# Designing a minibinder against DotI/IcmL

The target is a DotI/IcmL family type IV secretion protein from Klebsiella pneumoniae.

Target sequence: MMDFANRTMIKSLSLNFVNYENQLTSVRGDFSAEGYVSFRKALSDSGLLKDISEKRLNVKLSTTPGTLITEGLIRGTKTYAWQYRIPVTVQLVGQAQDYRPQPYDLMVQVRRVKEDEDPRGIQVAQAILKPRNY

Starting minibinder: SNLRTEYVYLKVKVKDGKALEPEEVLKKYPKDIIEKLAKEAGLSLEADAEKLSKYVGKVLSILIPGKDPNIATYLIENTFVDD

Structure prediction before any mutation:
Amino acid sequence: MMDFANRTMIKSLSLNFVNYENQLTSVRGDFSAEGYVSFRKALSDSGLLKDISEKRLNVKLSTTPGTLITEGLIRGTKTYAWQYRIPVTVQLVGQAQDYRPQPYDLMVQVRRVKEDEDPRGIQVAQAILKPRNY
Amino acid sequence: SNLRTEYVYLKVKVKDGKALEPEEVLKKYPKDIIEKLAKEAGLSLEADAEKLSKYVGKVLSILIPGKDPNIATYLIENTFVDD
Repeated sequence: MMDFANRTMIKSLSLNFVNYENQLTSVRGDFSAEGYVSFRKALSDSGLLKDISEKRLNVKLSTTPGTLITEGLIRGTKTYAWQYRIPVTVQLVGQAQDYRPQPYDLMVQVRRVKEDEDPRGIQVAQAILKPRNY
Repeated sequence: SNLRTEYVYLKVKVKDGKALEPEEVLKKYPKDIIEKLAKEAGLSLEADAEKLSKYVGKVLSILIPGKDPNIATYLIENTFVDD
């Protein structure tokens, strides 16, 4: 599950200013409906989407090994989930200059889903991007 | 602006086979949440007590591990104003 979370978040956050809308559409199938809303809110609230679109910046993402915080059944359901904390570094890369890399934590929940929802039986159900230093 | 958000994992004992509702946890364990919030935010419980006491908590997920089904883990989003 960690590998799926890492690959999905790297693919979803490594956005370029030319193609980001197509990139965001292409990753939607890796998320539950609630997860995609959570992810899009994280992009919006962090200011990354504005930096990409208005400042014509690309995102260079690097990750370090994450930690499984907990796993189990979502309360009141038979749905199994994994909760991860993944340290990442986000660098905005521009035409004139590169910005200083900034550390964030990704808080990612992966959820078991039925194979008719996704052939892998898993989707990202929550994505939170939190800065570590201001 | 001055609005900060921090995330806390709180482990709470399951009672009679049922995990407490989010509203109950937020009401019952404010001291435990504030202690963890202060640690995550790098704040002092004494010097920053007023701003910490005014946090707004929201439970984002509740997971019950199969290994220890008597414990539920609550992921709590906490928003507060930090001058």

All structures and binding effects here are computed, not measured, and each verdict reflects how a structure prediction model judges the interface.

## Round 1: D32S/I62P

The pair D32S/I62P is predicted to diminish binding relative to the starting design. Binder Ile62, in strand 2, makes a backbone hydrogen bond with target Arg75 and rests against it. Pro62 keeps neither contact. Binder Ala19 also loses its packing with target Arg75, and binder Leu63 with target Thr70 and Ala81, although binder Lys67 now meets target Glu71.

Proline lacks an amide hydrogen and suits strand pairing poorly, so it is the likelier cause. Binder position 32, in helix 2, has no lasting contact either way, but the substitutions are not tested separately. The starting design remains the parent, the best design so far, on which the next round builds.

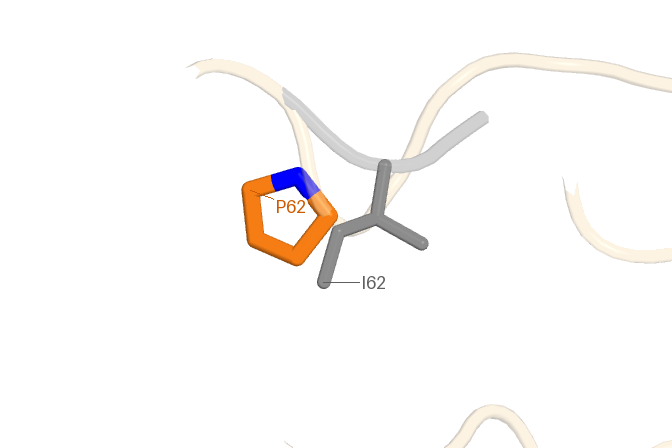
I62P with the old binder laid onto the new pose; in close-ups the old side chain is gray, the new one orange, and target residues, when near enough to draw, blue. These views use one predicted model apiece and draw its polar contacts as dashes; the discussion ignores those that don't recur across predictions.

## Round 2: Y9I

Y9I leaves predicted binding about the same and is not kept. Binder Tyr9, in strand 1, lies against target Ile69, Gln83 and Met107. Isoleucine reaches only Ile69, and binder Tyr7 loses its packing with target Met107. A smaller hydrophobic side chain appears adequate here, even though it covers less of the target.

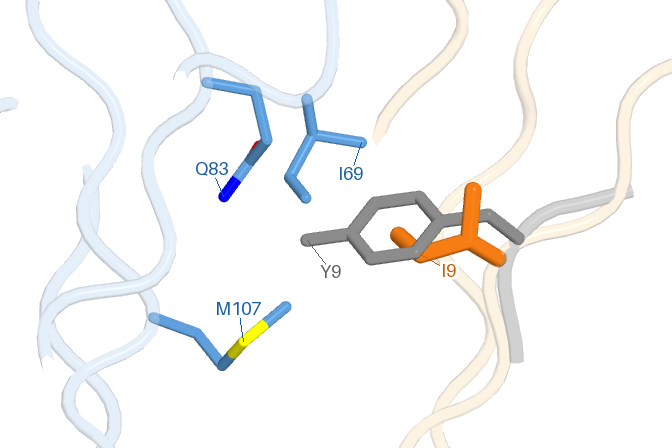
Y9I with target Ile69, Gln83 and Met107.

## Round 3: T73V/L75A

With T73V/L75A, the design is far less likely to bind, by the model. In the parent's strand 3, Thr73 sits against target Thr70, while Leu75 grazes target Gln83, Met107 and Gln126. The variant cannot be placed reliably on the target, so its contacts are unknown. Valine removes a hydroxyl and alanine removes hydrophobic bulk, and either loss could matter to the interface or to the binder's fold. Both substitutions are dropped.

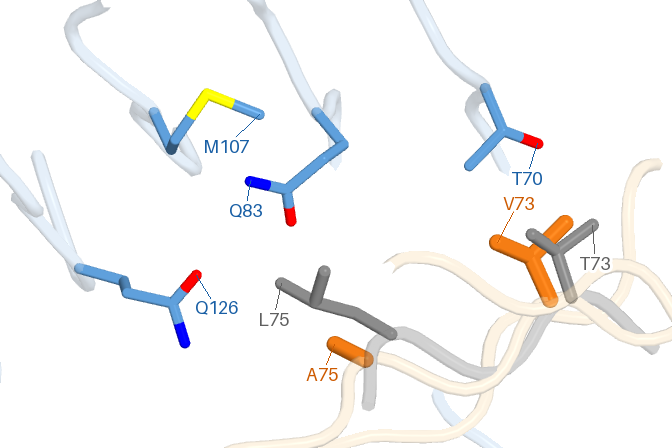
T73V/L75A with target Thr70, Gln83, Met107 and Gln126.

## Round 4: P65D

P65D is predicted to boost binding greatly. Binder Pro65, in strand 2, only brushes target Glu71 and Gly72, and Asp65 does much the same, adding a light touch on target Thr70. The notable change is next door, where binder Gly66 gains a backbone hydrogen bond with target Glu71.

Removing the proline ring probably frees the strand to extend its pairing with the target, so the benefit may owe more to the backbone than to the new charge. This variant becomes the parent.

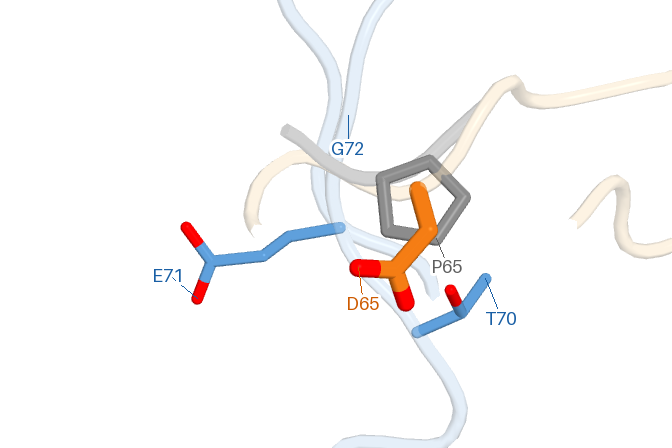
P65D with target Thr70, Glu71 and Gly72.

## Round 5: L20W/E21D

L20W/E21D is computed to be strongly unfavorable and is discarded. Binder Glu21, in a loop, forms a salt bridge with target Arg75 that the shorter aspartate does not keep. Binder residue 20 only skims that arginine as either leucine or tryptophan. Further away, binder Glu6 loses a hydrogen bond to target Asn133 and binder Glu40 a salt bridge with target Arg85, while the backbone of binder Leu60 gains a hydrogen bond to target Gln126.

These scattered changes suggest that the binder sits a little differently, perhaps to accommodate the bulky tryptophan, but neither substitution is isolated.

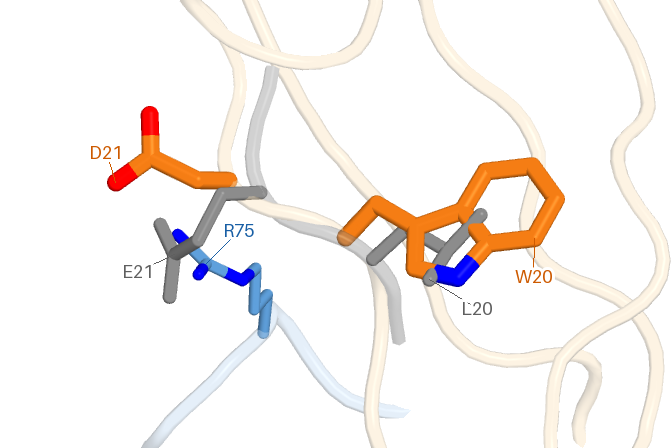
L20W/E21D with target Arg75.

## Round 6: L60I

The model finds L60I roughly neutral, so the parent stands. Either isomer at this strand 2 position makes only glancing contact with target Gln126 and Ile128. Binder Ser61 gains a hydrogen bond to target Gln109, and binder Glu6 loses its bond to target Asn133. So light a contact seems indifferent to where the side chain branches.

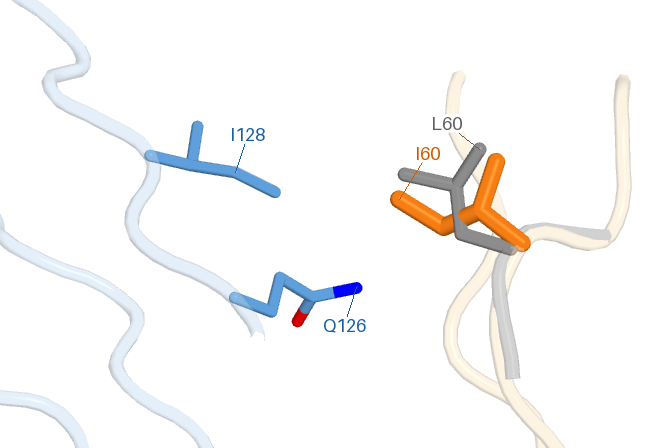
L60I with target Gln126 and Ile128.

## Round 7: P22V

P22V makes the design less likely to bind, by the model, and is not adopted. Binder Pro22, in helix 1, has a faint contact with target Arg75 that valine lacks. That alone hardly explains the result. Proline may help set the shape of the helix and the preceding loop, whereas the branched valine is a mediocre helix former.

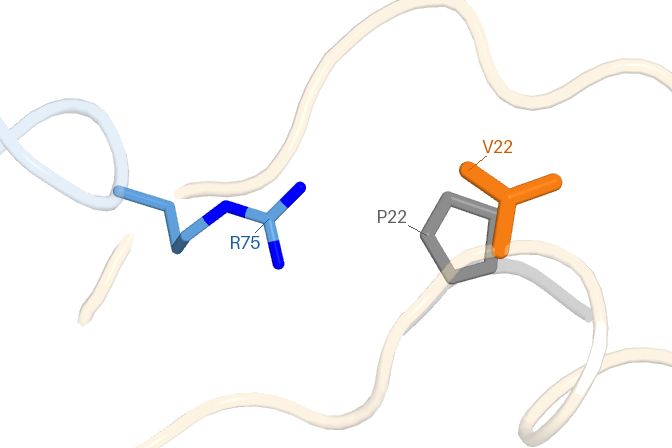
P22V with target Arg75.

## Round 8: I64L

I64L is predicted to diminish binding sharply. Binder Ile64, in strand 2, shares a backbone hydrogen bond with target Leu73, and with leucine the model finds no trustworthy arrangement of the complex. Leucine offers the same backbone atoms, so the side chain presumably matters indirectly: isoleucine's beta branching favors an extended strand, and its shape may fit the surroundings better. Ile64 stays.

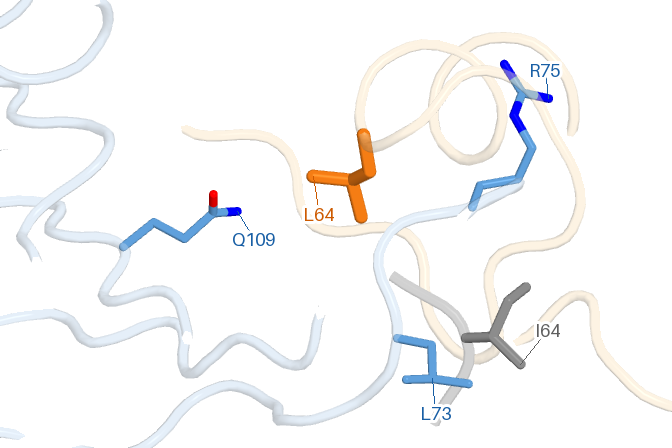
I64L laid onto the parent's pose, with target Leu73, Arg75 and Gln109.

## Round 9: K11E

Predicted binding hardly moves with K11E. Binder Lys11, in strand 1, is just within reach of target Ile69 and Thr70, and glutamate makes no persistent contact. Tolerance of a charge reversal suggests that this peripheral position contributes little. The parent is unchanged.

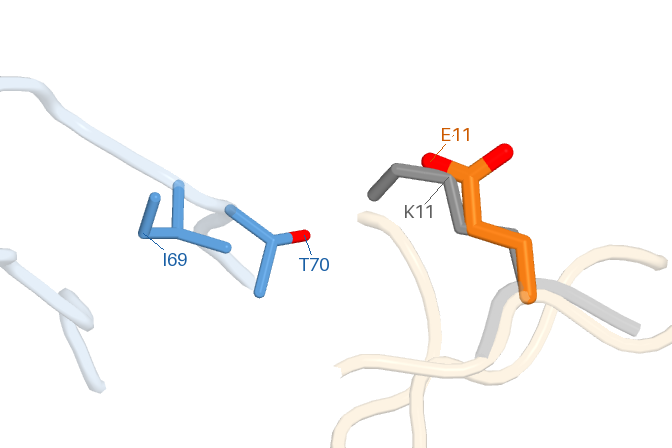
K11E with target Ile69 and Thr70.

## Round 10: R4H/E21S

R4H/E21S is computed to be about neutral and is not carried forward. Binder Arg4, in strand 1, loses its marginal contact with target Asn133 on becoming histidine. Binder Ser21 gives up the salt bridge with target Arg75 and only grazes it.

Unless the substitutions offset each other, that bridge is dispensable, as exposed ion pairs often are. Its loss is therefore an unlikely explanation for round 5.

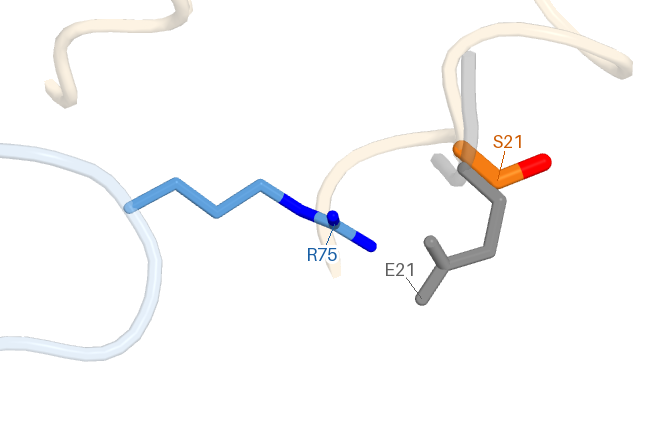
E21S with target Arg75.

## Round 11: Y9F/L75F

With Y9F/L75F, the design is more likely to bind, by the model. In the parent, Tyr9 lies against target Ile69 and Gln83 and hydrogen bonds to the latter. Phe9 gives up that bond, keeps the packing and adds target Met107. Binder Leu75 only skims target Gln83, Gln126 and Ile128, whereas Phe75 settles onto target Met107, Gln126 and Ile128. Binder Tyr7 loses its packing with Met107.

The rings plausibly cover this largely nonpolar patch of the target's sheet more fully, though neither substitution can be credited alone. Both join P65D in the new parent.

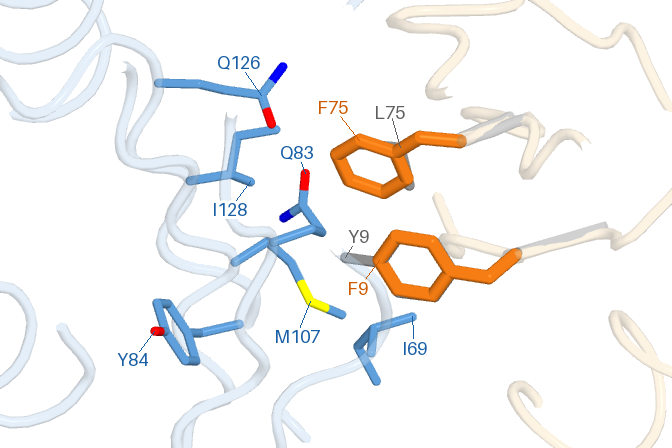
Y9F/L75F with target Ile69, Gln83, Tyr84, Met107, Gln126 and Ile128.

## Round 12: E21R

E21R has little effect on predicted binding, and the parent keeps Glu21. Arginine replaces the salt bridge to target Arg75 with a slight contact between like charges. The backbone of binder Ala19 gains a hydrogen bond to that target arginine, while binder Ile64 stops packing against it. This single substitution is cleaner evidence that the bridge is optional.

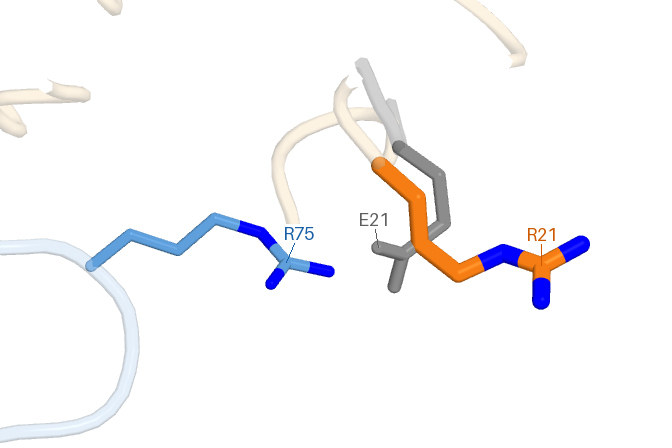
E21R with target Arg75.

## Round 13: D83N

D83N is computed to be neither favorable nor unfavorable and is left behind. The binder's last residue has no stable target contact as either acid or amide. Binder Arg4 and the backbone of binder Glu40 gain hydrogen bonds to target Asn133, a reminder that extra bonds in a model need not improve its verdict.

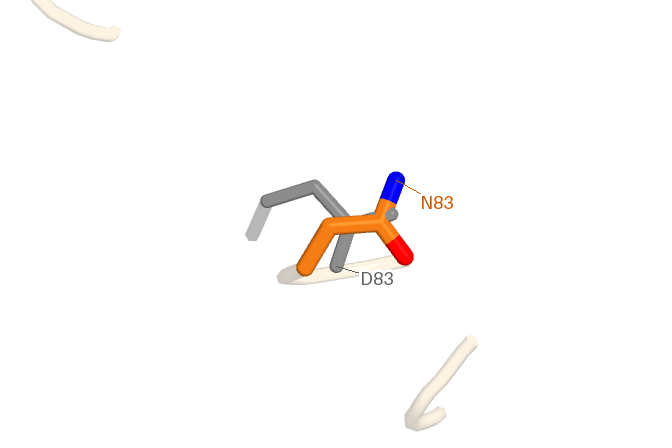
D83N, with no target residue near enough to draw.

## Round 14: Y55F/N78V

After Y55F/N78V, the design is about as likely to bind as the parent, by the model. Binder positions 55, in a loop, and 78, in strand 3, make no sustained contact with the target before or after. That probably explains why removing their polar groups matters so little. Neither substitution is retained.

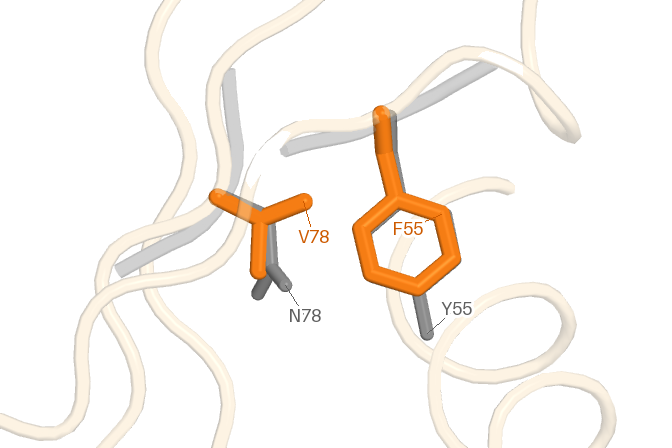
Y55F/N78V, with no target residue close enough to show.

## Round 15: K31D/V56K

K31D/V56K also leaves computed binding level, and the parent holds. The pair reverses a charge in the binder's helix 2 and adds one in strand 2, but neither the old nor the new residues engage the target. Even within the pairing strand, sensitivity seems to depend on position.

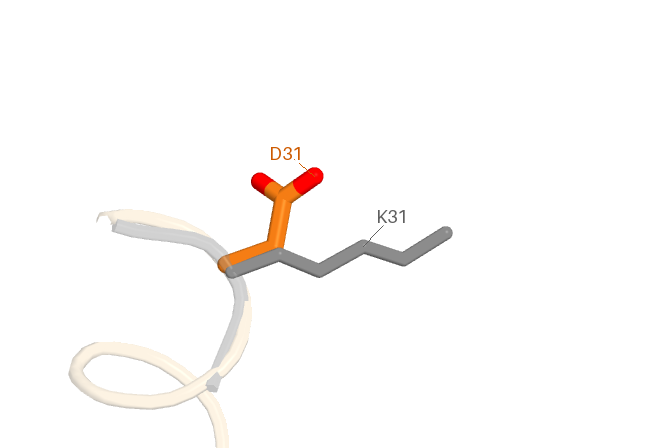
K31D, with no target residue within drawing range.

## Round 16: K18E

For K18E, the prediction is essentially unchanged. This binder loop position holds no lasting contact with either charge. Elsewhere, binder Tyr7 regains target Met107 and the backbone of binder Ala19 hydrogen bonds to target Arg75, with no evident benefit. The substitution is not kept.

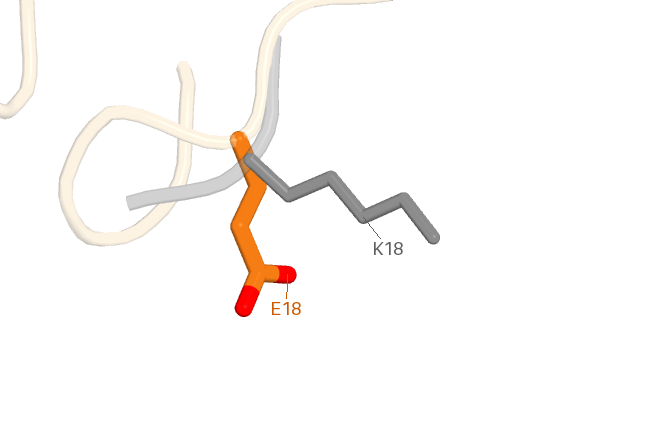
K18E, with no target residue near enough to appear.

## Round 17: L63E

L63E is computed to be highly unfavorable and is rejected. Binder Leu63, in strand 2, nestles among target Thr70, Glu71, Ile74 and Ala81. Glutamate holds none of these contacts, and the binder shifts on the target. Binder Phe9 also loses target Met107, and binder Ile64 loses target Arg75.

Burying a carboxylate among nonpolar groups is costly, especially near another glutamate, which likely drives the displacement.

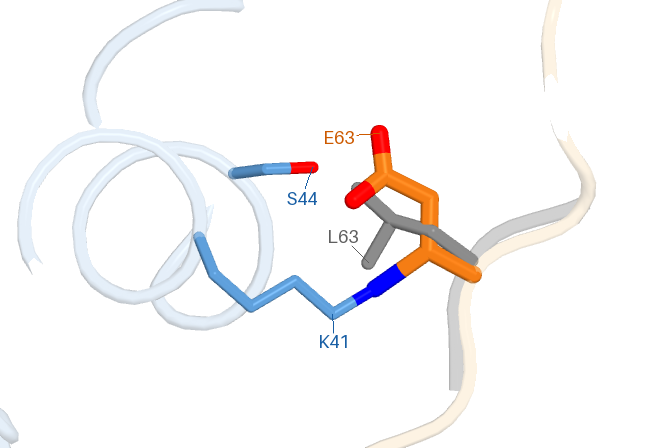
L63E with the old binder laid onto the new pose, showing target Lys41 and Ser44.

## Round 18: F9K/F75H

The model makes F9K/F75H much less likely to bind. Binder Lys9 still lies against target Ile69 and hydrogen bonds to its backbone, but lacks phenylalanine's packing with target Gln83 and Met107. Binder His75 contacts target Ile69, Gln83 and Met107, giving up the packing that Phe75 has with target Gln126 and Ile128. The salt bridge from binder Glu40 to target Arg85 also disappears.

Both new residues still touch the target, so the likely problem is polar chemistry on a hydrophobic patch, although their shares cannot be separated. The phenylalanines stay.

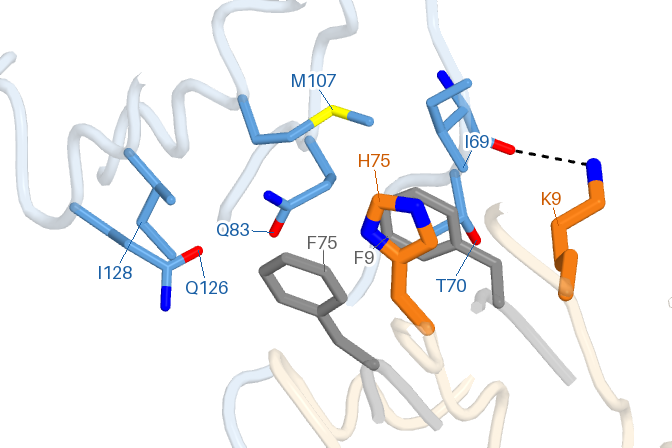
F9K/F75H with target Ile69, Thr70, Gln83, Met107, Gln126 and Ile128.

## Round 19: R4W

R4W is predicted to diminish binding severely and is dropped. Binder Arg4 has no consistent target contact in the parent, and the variant cannot be positioned with confidence, so contacts do not explain the outcome. Since histidine is tolerated here in round 10, tryptophan's bulk or hydrophobicity is a more plausible cause than the lost charge.

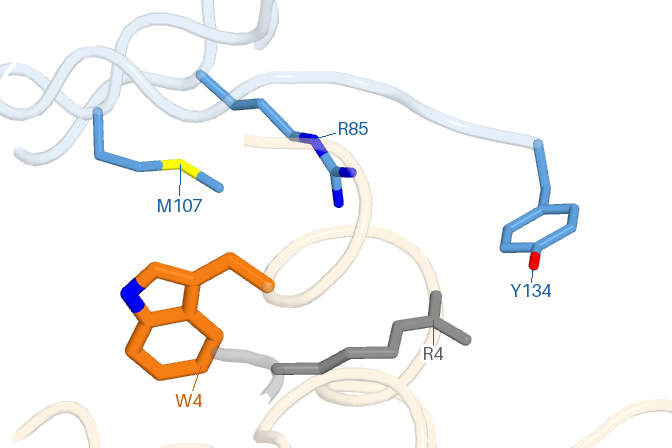
R4W laid onto the parent's pose, with target Arg85, Met107 and Tyr134.

## The final design and what the target wants

The best design is the parent established in round 11, carrying Y9F/P65D/L75F. By the model, it is far more likely to bind than the starting design, and its interface is predicted with confidence.

Final minibinder: SNLRTEYVFLKVKVKDGKALEPEEVLKKYPKDIIEKLAKEAGLSLEADAEKLSKYVGKVLSILIDGKDPNIATYFIENTFVDD

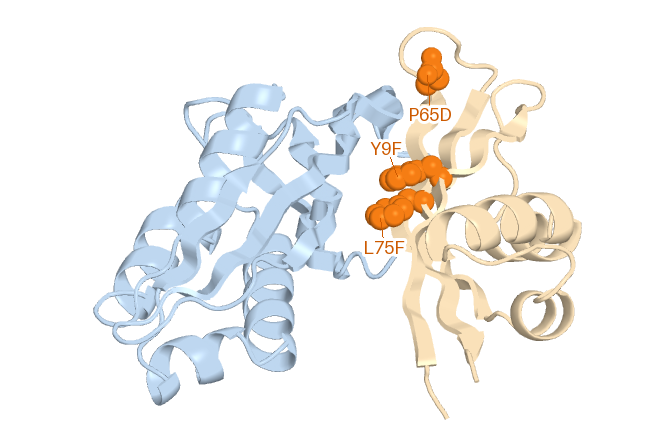
The whole final complex, with the target pale blue, the binder pale orange and side chains that differ from the start as orange spheres.

The predictions favor a binder strand that pairs backbone to backbone with the target: binder Ile62 with target Arg75, Ile64 with target Leu73, and the following Gly66 with target Glu71. They prefer isoleucine over proline at binder position 62 and over leucine at 64, and aspartate over proline at 65. Between the isoleucines, hydrophobic Leu63 fills the site formed by target Thr70, Glu71, Ile74 and Ala81.

Beside this strand, they favor hydrophobic side chains at binder positions 9 and 75, with paired phenylalanines the best combination tried, covering target Ile69, Gln83, Met107, Gln126 and Ile128. Binder Thr73 packs and hydrogen bonds with target Thr70. Binder Tyr7 lies on target Ile128 and Lys130, and binder Glu6 and Glu40 form salt bridges with target Lys130 and Arg85, respectively, though these three binder residues are never varied. The salt bridge from binder Glu21 appears optional, and most substitutions away from the interface are neutral.

The predictions argue against proline in the pairing strand, a negative charge at binder position 63, a polar pair at 9 and 75, and the combination T73V/L75A. They also disfavor R4W, P22V and L20W/E21D, so a position with little direct contact is not automatically free to change.